User: The target is a bacterial metallo-beta-lactamase domain-containing protein: MEIKITILVDNRASEGLLSEHGFSLWIETEKERILFDTGMGDALLHNADRLGIDLGLTDILVLSHGHCDHTNGVFEVLKNSQKTVVYCHPGIMRPRYVVRDGSARPIRMPQKSMAAIDGLPSHNIHWVSKSVLINEKTGVACPIQRETAYEDTGGPFFLDPQGMRKDNIDDDLALWIKTKKGIAVFVGCCHSGLINTLNQISRLNKGSKILSVMGGFHLLNADKLRLDKTISALQSFAPVLLFPCHCTGNTATQMLKEAFGDQIIPGYAGARYEF

The starting design is a 77-residue minibinder: MIRIFLSKLYRNERVAEALDRFIDKYKKRRVYDFDEFEELIEIIMEGTGLSREEVKEALREYLEAMGLEGVEELFKR

Co-folded model of the target and the binder:
């Protein structure tokens, strides 16, 4: 089976496209067109137009977690399509904050996006509270079991602006697609941990080879211990193509390149891949 | 539609905090405090203007979807 992937939104972009702090993938399989996250909205619409991608043709919208840089474009996607089916964890709507040095910044899914989801016919929304198959070759892993001692959410995430209640981001999920060459894995920010995510998807697919992982690995704030342990654990999945995007971080990307060489292919808006 | 109630619940900060605290507490516990559940219902009614019946309908499926077990015990009375 052939999968075509276009990175629609990333923190980096090719000439003629907009970059932003956000993430979105356009994925075409022989069965359907899947939009994975929506960025902040503006880059999504601009870049899709420039790349000749009609968001109105979206069959499935998958939302990786309830941060605004992944969900702010939901209204724009849904207003132009009556057929789109949404997969997300119901906790995606929780108010949430980054709290740093006594200052709080709201990062929740915006109200316009929440209202758009609430307006869907019931058959067009799948609340994913357990891992589910979209079809025989495509699934969503959620919740992701948090088994490693060295992985955390990767940031100062809280459910309140005072920073009193830690946000575990239990709505974090990953998309996987089985191909003849192995399992293609797609992540928003891996707030459950990159290795936790890969271990879960491997178990869901009876240990089948992981072909690729594309998205944000949220390693920009990781200390050396976490980075070293992540790289060590990734050896058991090699050979594997890694497409670090969005929240992965330059230091982490460089360390991955030093360890895995040409298997590390940093993503940017406008990049297109086929598997 | 239950989806409409979810946006109303999380639009109000006091309601959202009360709901999240209840969920987080009872993800770890198997025995519910019915007085705490009644208090949650009253907070949601006050913050959203929804009726008791509307609040209970929205909560029935949502609490289970968020990972709470034995949720039906809360609605038997």
């Amino acid at each position: 089976m052939e999968i075509k992937i276009t990175i629609l939104v990333d923190n980096r972009a090719s000439e003629g496209l907009l970059s932003e702090h956000g993430f979105s993938l356009w994925i075409e399989t022989e069965k359907e067109r899947i939009l994975f996250d929506t960025g902040m909205g503006d880059a999504l619409l601009h870049n899709a137009d420039r790349l000749g991608i009609d968001l109105g043709l979206t069959d499935i919208l998958v939302l990786s977690h309830g941060h605004c840089d992944h969900t702010n474009g939901v209204f724009e996607v849904l207003k132009n399509s009556q057929k789109t089916v949404v997969y997300c964890h119901p906790g995606i709507m929780r108010p949430r904050y980054v709290v740093r040095d006594g200052s709080a910044r709201p990062i929740r899914m915006p109200q316009k996006s929440m209202a758009a989801i609430d307006g869907l016919p019931s058959h067009n929304i799948h609340w994913v509270s357990k891992s589910v198959l979209i079809n025989e070759k495509t699934g969503v892993a959620c919740p992701i079991q948090r088994e490693t001692a060295y992985e955390d959410t990767g940031g100062p995430f809280f459910l309140d602006p005072q920073g009193m209640r830690k946000d575990n981001i239990d709505d974090d999920l990953a998309l996987w697609i089985k191909t003849k060459k192995g399992i293609a894995v797609f992540v928003g920010c891996c707030h459950s941990g990159l290795i936790n995510t890969l271990n879960q998807i491997s178990r869901l697919n009876k240990g089948s080879k992981i072909l690729s992982v594309m998205g944000g690995f949220h390693l920009l704030n990781a200390d050396k211990l976490r980075l070293d342990k992540t790289i060590s654990a990734l050896q058991s999945f090699a050979p594997v193509l890694l497409f670090p995007c969005h929240c992965t971080g330059n230091t982490a990307t460089q360390m991955l390149k030093e360890a895995f060489g040409d298997q590390i292919i940093p993503g940017y808006a406008g990049a297109r891949y086929e598997f | 539609m239950i989806r409409i109630f979810l946006s109303k619940l999380y639009r109000n900060e006091r309601v959202a905090e009360a709901l999240d605290r209840f969920i987080d507490k009872y993800k770890k516990r198997r025995v519910y405090d019915f007085d705490e559940f009644e208090e949650l219902i009253e907070i949601i009614m006050e913050g959203t203007g929804l009726s008791r019946e509307e609040v209970k309908e929205a909560l029935r499926e949502y609490l289970e979807a968020m990972g709470l077990e034995g949720v039906e015990e809360l609605f038997k009375r």

Where do they meet?

Advisor: The binder's first, second and fourth helices face a largely loop-built site that includes the target's Pro90, Met93, Arg94, Pro95, Asp118, Trp127 and Arg165. All structures and effects here are predicted, and none comes from measured binding. Each round makes substitutions in the best design so far, and only improvements carry forward.

User: Round 1 makes p.Ile4Val, p.Tyr10Met and p.Arg29Thr. The binder's Ile4 grazes target Asp118, Tyr10 lies against Met93, Arg94 and Pro95, and Arg29 has no steady contact. What happens to predicted affinity?

Advisor: It falls sharply, and no reliable pose emerges. Losing the ring at position 10 may be responsible, but the three changes are not separated.

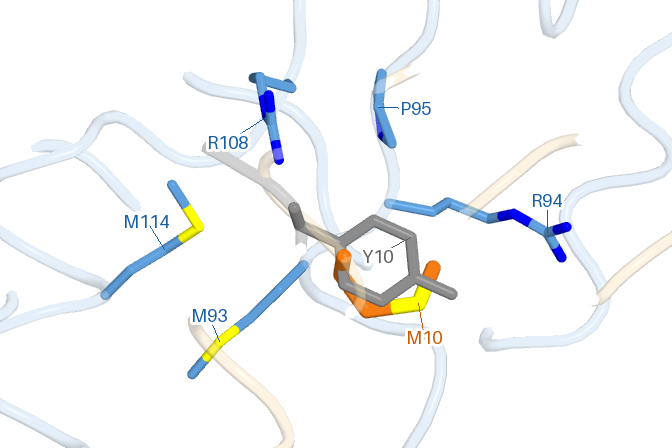
The p.Tyr10Met site near target Met93, Arg94 and Pro95, with the old side chain gray, the new one orange and target residues blue. Dashes in these pictures mark polar contacts in a single prediction; the text counts only contacts that most of the models share.

User: Round 2 is p.Arg21Asp. Arg21 sits against the target's Arg165, positive beside positive. Does the variant or the starting design bind more strongly?

Advisor: Neither; they are predicted to be about equivalent. Asp21 only brushes Arg165, so removing the like charge yields no salt bridge there. The starting design stays.

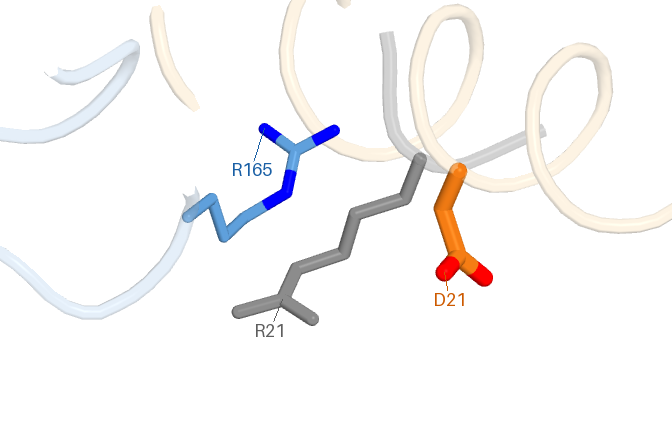
The p.Arg21Asp substitution beside target Arg165.

User: Round 3 combines p.Glu17Gln, p.Asp24Leu and p.Met66Arg. Glu17 skims target Arg165, Asp24 pairs with Arg94, and Met66 rests on His89, Pro90 and Gly91. Could this weaken the interaction?

Advisor: Yes, the model predicts much weaker binding and cannot place the binder confidently. Removing two acids and adding an arginine plausibly suits this arginine-bearing surface poorly.

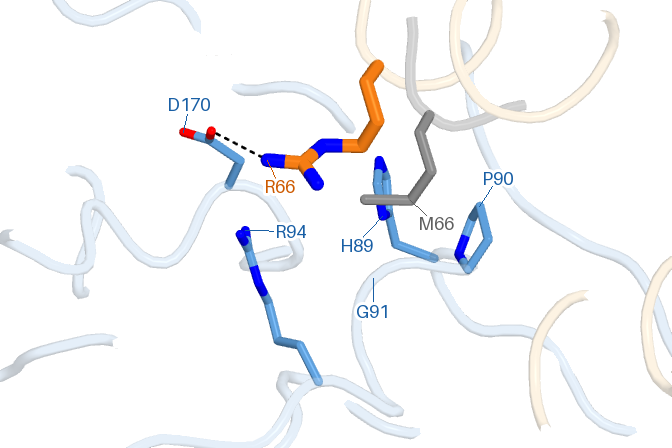
The p.Met66Arg site with target His89, Pro90 and Gly91.

User: Round 4 brings p.Ile4Lys, p.Glu17Asp and p.Arg21Gln. Ile4 has marginal contact with target Asp118, while Glu17 grazes Arg165 and Arg21 leans on it. Upgrade or downgrade?

Advisor: A sideways move in predicted binding, so none is kept. Asp17 forms a salt bridge with Arg165, Gln21 lies against it, and Lys4 hardly reaches Asp118. An exposed ion pair may gain little over contact with water.

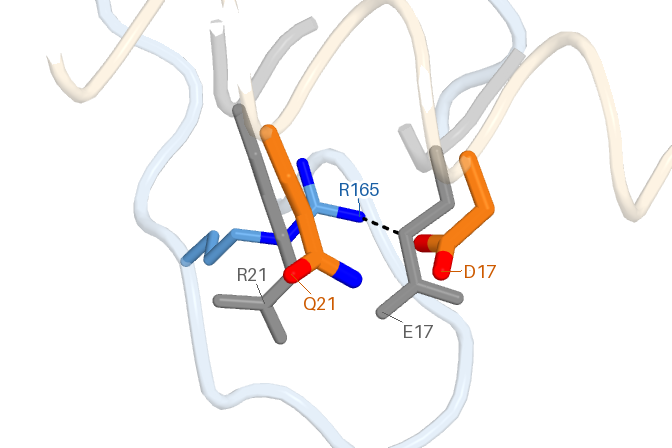
The p.Arg21Gln and p.Glu17Asp substitutions around target Arg165.

User: Round 5 is p.Glu61Tyr, in the fourth helix, where Glu61 makes no lasting target contact. What does it do to affinity?

Advisor: It raises predicted affinity, giving a new best design so far. Tyr61 settles against the target's Pro90 and Trp127 and hydrogen-bonds to the Trp127 backbone. Covering those nonpolar rings probably outweighs the loss of the salt bridge between binder Asp24 and target Arg94.

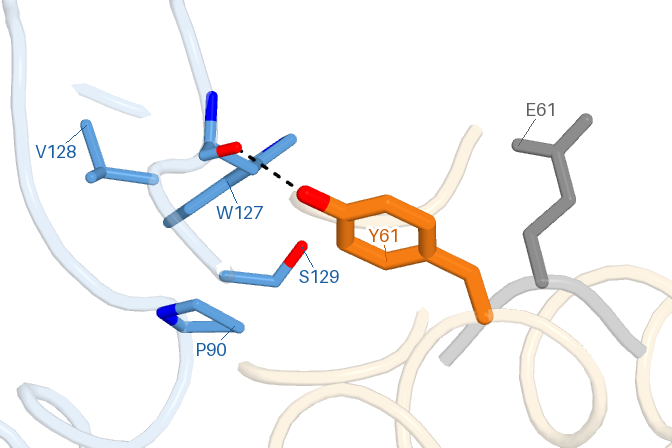
The p.Glu61Tyr substitution by target Pro90 and Trp127.

User: Round 6 makes p.Phe5Arg, p.Glu13Trp and p.Lys28Ala. None of the old residues steadily touches the target. How does it rank against the best design so far?

Advisor: The variant is predicted to bind far more strongly, and all three carry forward. The pose shifts, with Trp13 spreading across the target's Pro95, Tyr97, Asp160 and Pro161. Arg5 just reaches Asp118, and Ala28 makes no steady contact. The broad indole seems the likeliest contributor, since prolines and tyrosine offer good surfaces for an aromatic ring, though it is not tested alone.

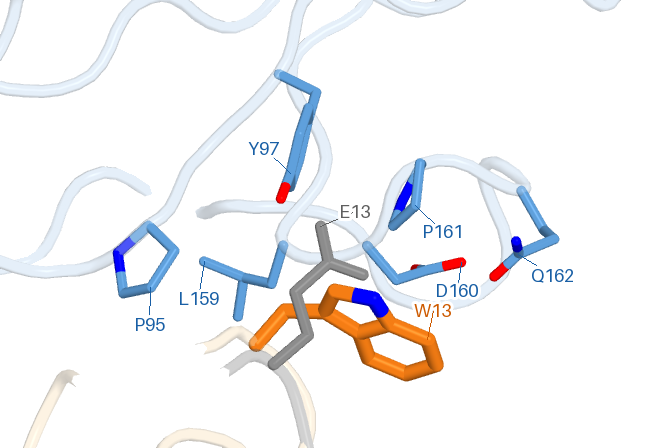
The p.Glu13Trp substitution near target Pro95, Tyr97, Asp160 and Pro161, with the old binder laid onto the new pose.

User: Round 7 pairs p.Ile4Val with p.Tyr10Phe. Ile4 grazes target Asp118. Tyr10 covers Gly91, Met93, Arg94 and Pro95, and its backbone hydrogen-bonds to Arg108. Could these weaken binding?

Advisor: Unlikely; they are predicted to strengthen it, and both are kept. Phe10 retains those contacts except Gly91, Val4 has no steady contact, and binder Tyr62 regains its place on Pro90. Dropping the hydroxyl may spare a polar group from partial burial, although the valine could contribute too.

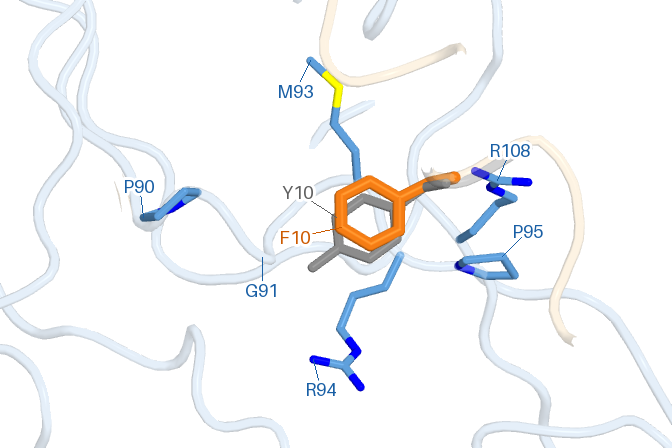
The p.Tyr10Phe substitution among target Gly91, Met93, Arg94 and Pro95.

User: Round 8 tries p.Arg3Pro and p.Leu6Ile. Arg3 skims target Ser122. Leu6 nestles against Pro90, Met93 and Trp127, with a backbone hydrogen bond to Asp118. Upgrade or downgrade?

Advisor: Neither, by the prediction, so the design is unchanged. Pro3 makes no steady contact. Ile6 gives up Pro90 but keeps the rest, which apparently suffices, even with binder Trp13 slipping off Pro95.

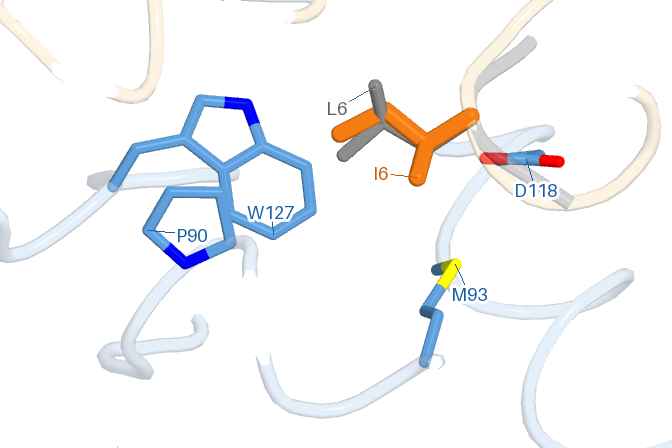
The p.Leu6Ile substitution with target Pro90, Met93, Asp118 and Trp127.

User: Round 9 makes p.Arg5Gln, p.Asp20Gly and p.Tyr62Gly. By now Arg5 hydrogen-bonds to the backbone of target Asp118, Asp20 forms salt bridges with Arg94 and Arg165, and Tyr62 rests on Pro90. What happens to affinity?

Advisor: Predicted affinity drops steeply, and the set is discarded. Gln5 touches Asp118 without the hydrogen bond, Gly20 loses both salt bridges, and Gly62 leaves Pro90. Two glycines may also loosen their helices, so no single cause stands out.

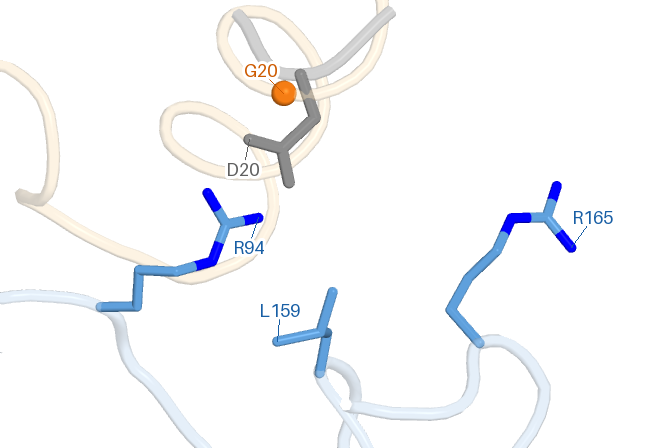
The p.Asp20Gly site near target Arg94 and Arg165.

User: Round 10 is p.Leu6Ile alone, replacing the leucine that touches target Pro90, Met93 and Trp127. Which version binds more strongly?

Advisor: They look equivalent in the model, and leucine stays. Ile6 again misses Pro90 while holding Met93, Trp127 and the backbone bond to Asp118. This nonpolar patch seems to accept either shape.

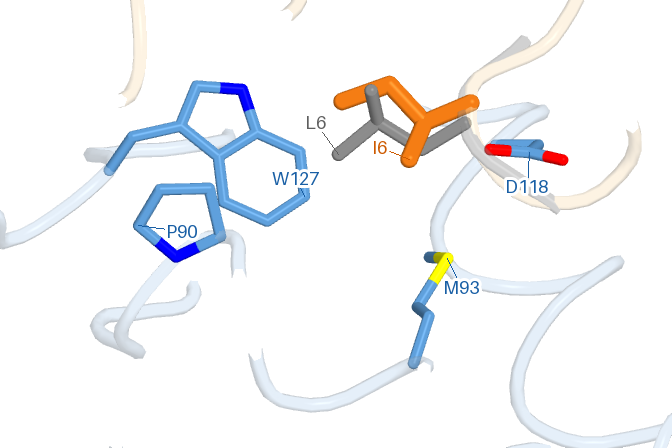
The p.Leu6Ile substitution beside target Pro90, Met93 and Trp127.

User: Round 11 has p.Trp13Gln and p.Glu17Arg. Trp13 spans the target's Pro95, Tyr97, Asp160 and Pro161, and Glu17 lies against Arg165. Could the pair weaken the interaction?

Advisor: Yes, weaker binding is expected, so it is dropped. Gln13 hydrogen-bonds to Arg165 and the Leu159 backbone but leaves Pro95 and Tyr97. Those bonds probably cannot replace the indole's coverage, and Arg17 also puts a positive charge against Arg165.

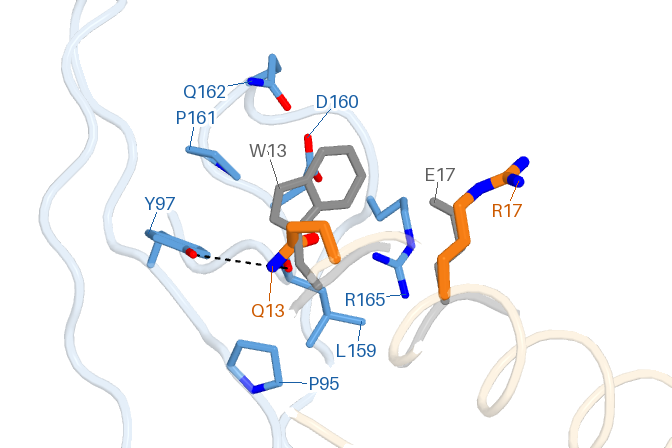
The p.Trp13Gln and p.Glu17Arg substitutions near target Pro95, Tyr97, Leu159 and Arg165.

User: Round 12 makes p.Ile2Pro and p.Arg3Pro in the N-terminal loop. Ile2 has no steady contact, and Arg3 only brushes target Ser122. Upgrade or downgrade?

Advisor: A sideways move in modelled binding, and not adopted. Neither proline engages the target, suggesting that this tip contributes little in the current pose.

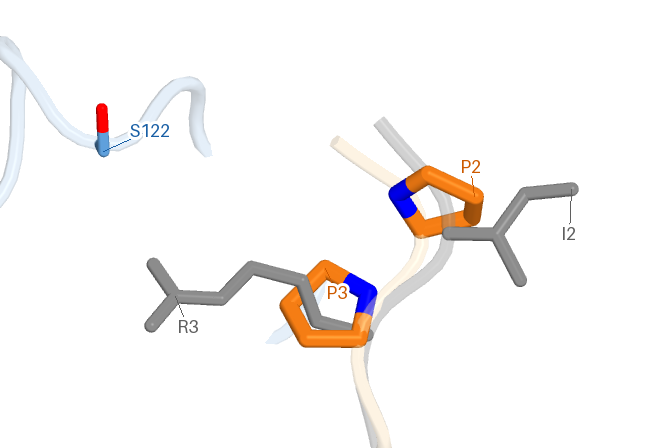
The p.Arg3Pro and p.Ile2Pro substitutions with target Ser122.

User: Round 13 combines p.Arg5His, p.Asn12Gln and p.Trp13Asn. Arg5 bonds to the backbone of target Asp118, Asn12 grazes Pro95, and Trp13 covers Pro95, Tyr97, Asp160 and Pro161. What does this do to affinity?

Advisor: It lowers predicted affinity, and none is retained. His5 loses the hydrogen bond, Gln12 has no steady contact, and Asn13 manages only a hydrogen bond to Tyr97. As in round 11, a smaller polar residue seems a poor replacement for tryptophan, though other changes accompany it both times.

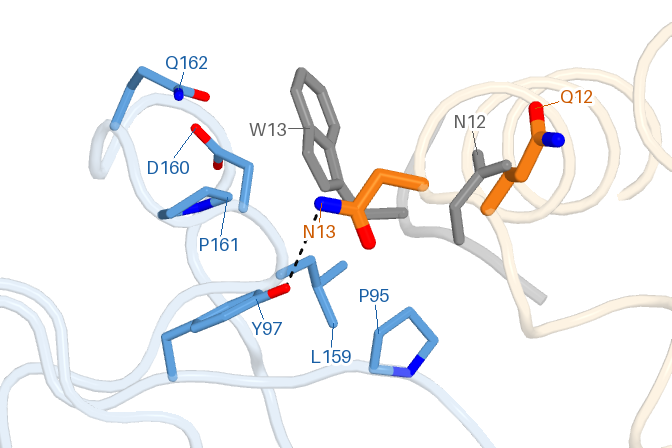
The p.Trp13Asn and p.Asn12Gln substitutions near target Pro95, Tyr97 and Pro161.

User: Round 14 makes p.Leu6Met, p.Phe10Tyr and p.Glu17Asp. Leu6 touches target Pro90, Met93 and Trp127, Phe10 covers Met93 through Pro95, and Glu17 meets Arg165. Which ranks higher, this or the best design so far?

Advisor: The best design so far, by a wide predicted margin. Met6 loses Pro90, Tyr10 keeps the same partners, and Asp17 adds a salt bridge to Arg165. The contacts do not explain so large a drop, although an unfavorable hydroxyl at position 10 would agree with round 7.

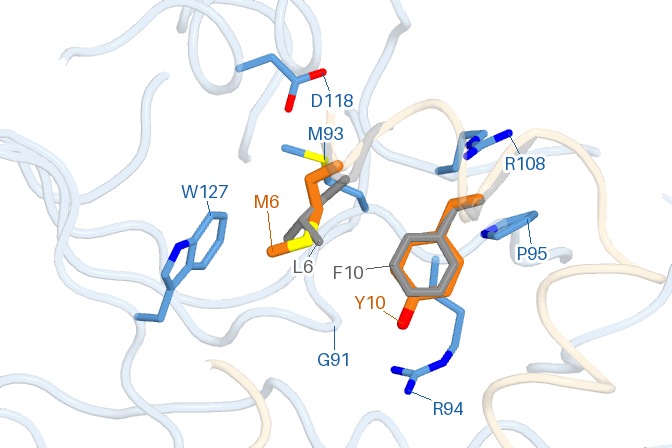
The p.Phe10Tyr and p.Leu6Met substitutions by target Met93, Arg94, Pro95 and Trp127.

User: Round 15 is p.Arg30Gly, at a loop residue without steady target contact. Could it weaken binding?

Advisor: Unlikely; predicted binding stays similar, and Arg30 remains. Gly30 is also away from the target, which probably explains the indifference.

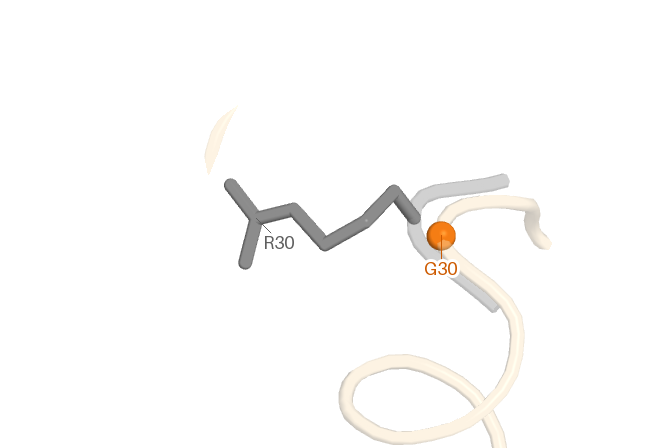
The p.Arg30Gly site, with no target residue close enough to draw.

User: Round 16 pairs p.Arg5Tyr with p.Ala65Glu. Arg5 bonds to the backbone of target Asp118. Ala65 fits against Pro90 and Trp127, and its backbone hydrogen-bonds to Ser129. Upgrade or downgrade?

Advisor: A large predicted downgrade, so both are left behind. Tyr5 touches Asp118 without the hydrogen bond. Glu65 keeps alanine's contacts but brings a charge against two nonpolar rings, where shedding water is probably costly. Either change could be responsible.

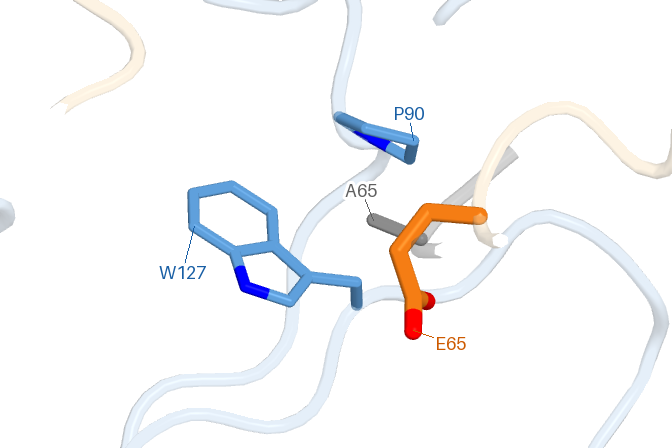
The p.Ala65Glu substitution against target Pro90 and Trp127.

User: Round 17 makes p.Ser7Thr, p.Phe10Met and p.Tyr62Lys. Ser7 touches target Met114 and hydrogen-bonds to Asp118, Phe10 covers Met93 through Pro95, and Tyr62 rests on Pro90. What happens to affinity?

Advisor: It is predicted to fall. Thr7 preserves serine's contacts, but Met10 loses Met93 and Pro95, and Lys62 trades packing on Pro90 for a hydrogen bond to its backbone. Reduced nonpolar coverage is the likely cost.

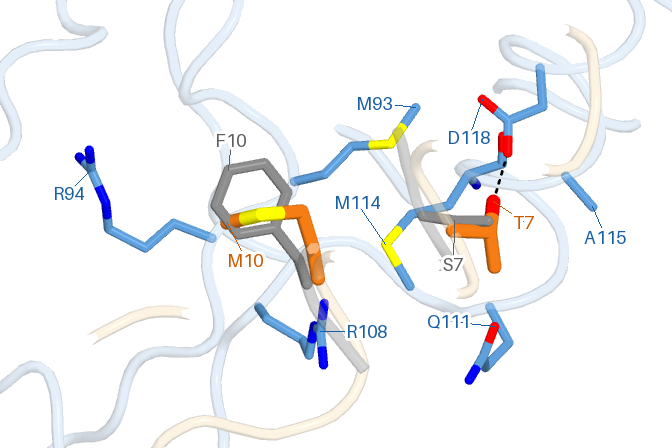
The p.Ser7Thr and p.Phe10Met substitutions near target Met93, Arg94, Met114 and Asp118.

User: Which design is best overall, and what does this target want?

Advisor: The round 7 design, which carries p.Ile4Val, p.Phe5Arg, p.Tyr10Phe, p.Glu13Trp, p.Lys28Ala and p.Glu61Tyr. It has a confidently modelled interface and is predicted to bind far better than the start.

Its sequence is: MIRVRLSKLFRNWRVAEALDRFIDKYKARRVYDFDEFEELIEIIMEGTGLSREEVKEALRYYLEAMGLEGVEELFKR

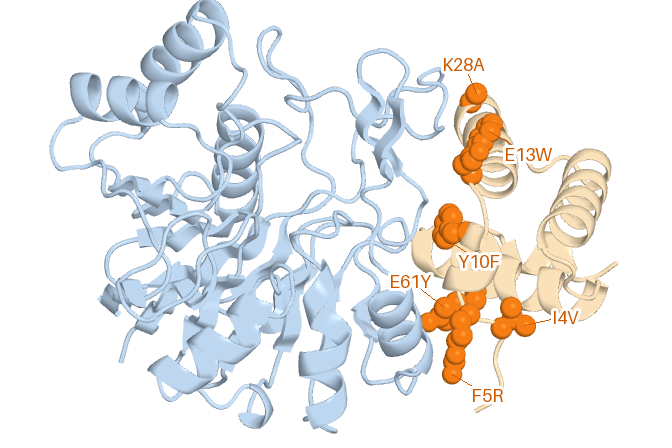
The final complex, with the target pale blue, the binder pale orange and side chains that differ from the start as orange spheres.

The predictions favor aromatic side chains over the target's prolines and neighboring nonpolar surfaces: binder Phe10 on Met93 and Pro95, Trp13 across Pro95, Tyr97 and Pro161, Tyr61 on Trp127, and Tyr62 on Pro90. Of these, only Tyr61 has its benefit shown in isolation. Leucine or isoleucine suits position 6, and small, uncharged Ala65 fits against Pro90 and Trp127, with Met66 alongside on His89 and Pro90.

Around that core, the favored design has Arg5 and Ser7 hydrogen-bonding to the target's Asp118, and acidic Asp20 between Arg94 and Arg165. Binder positions 2, 3 and 30 appear tolerant. The predictions argue against small polar residues at 13, methionine at 10, glycines at 20 and 62, and charges at 62, 65 or 66, although each warning comes from combined substitutions.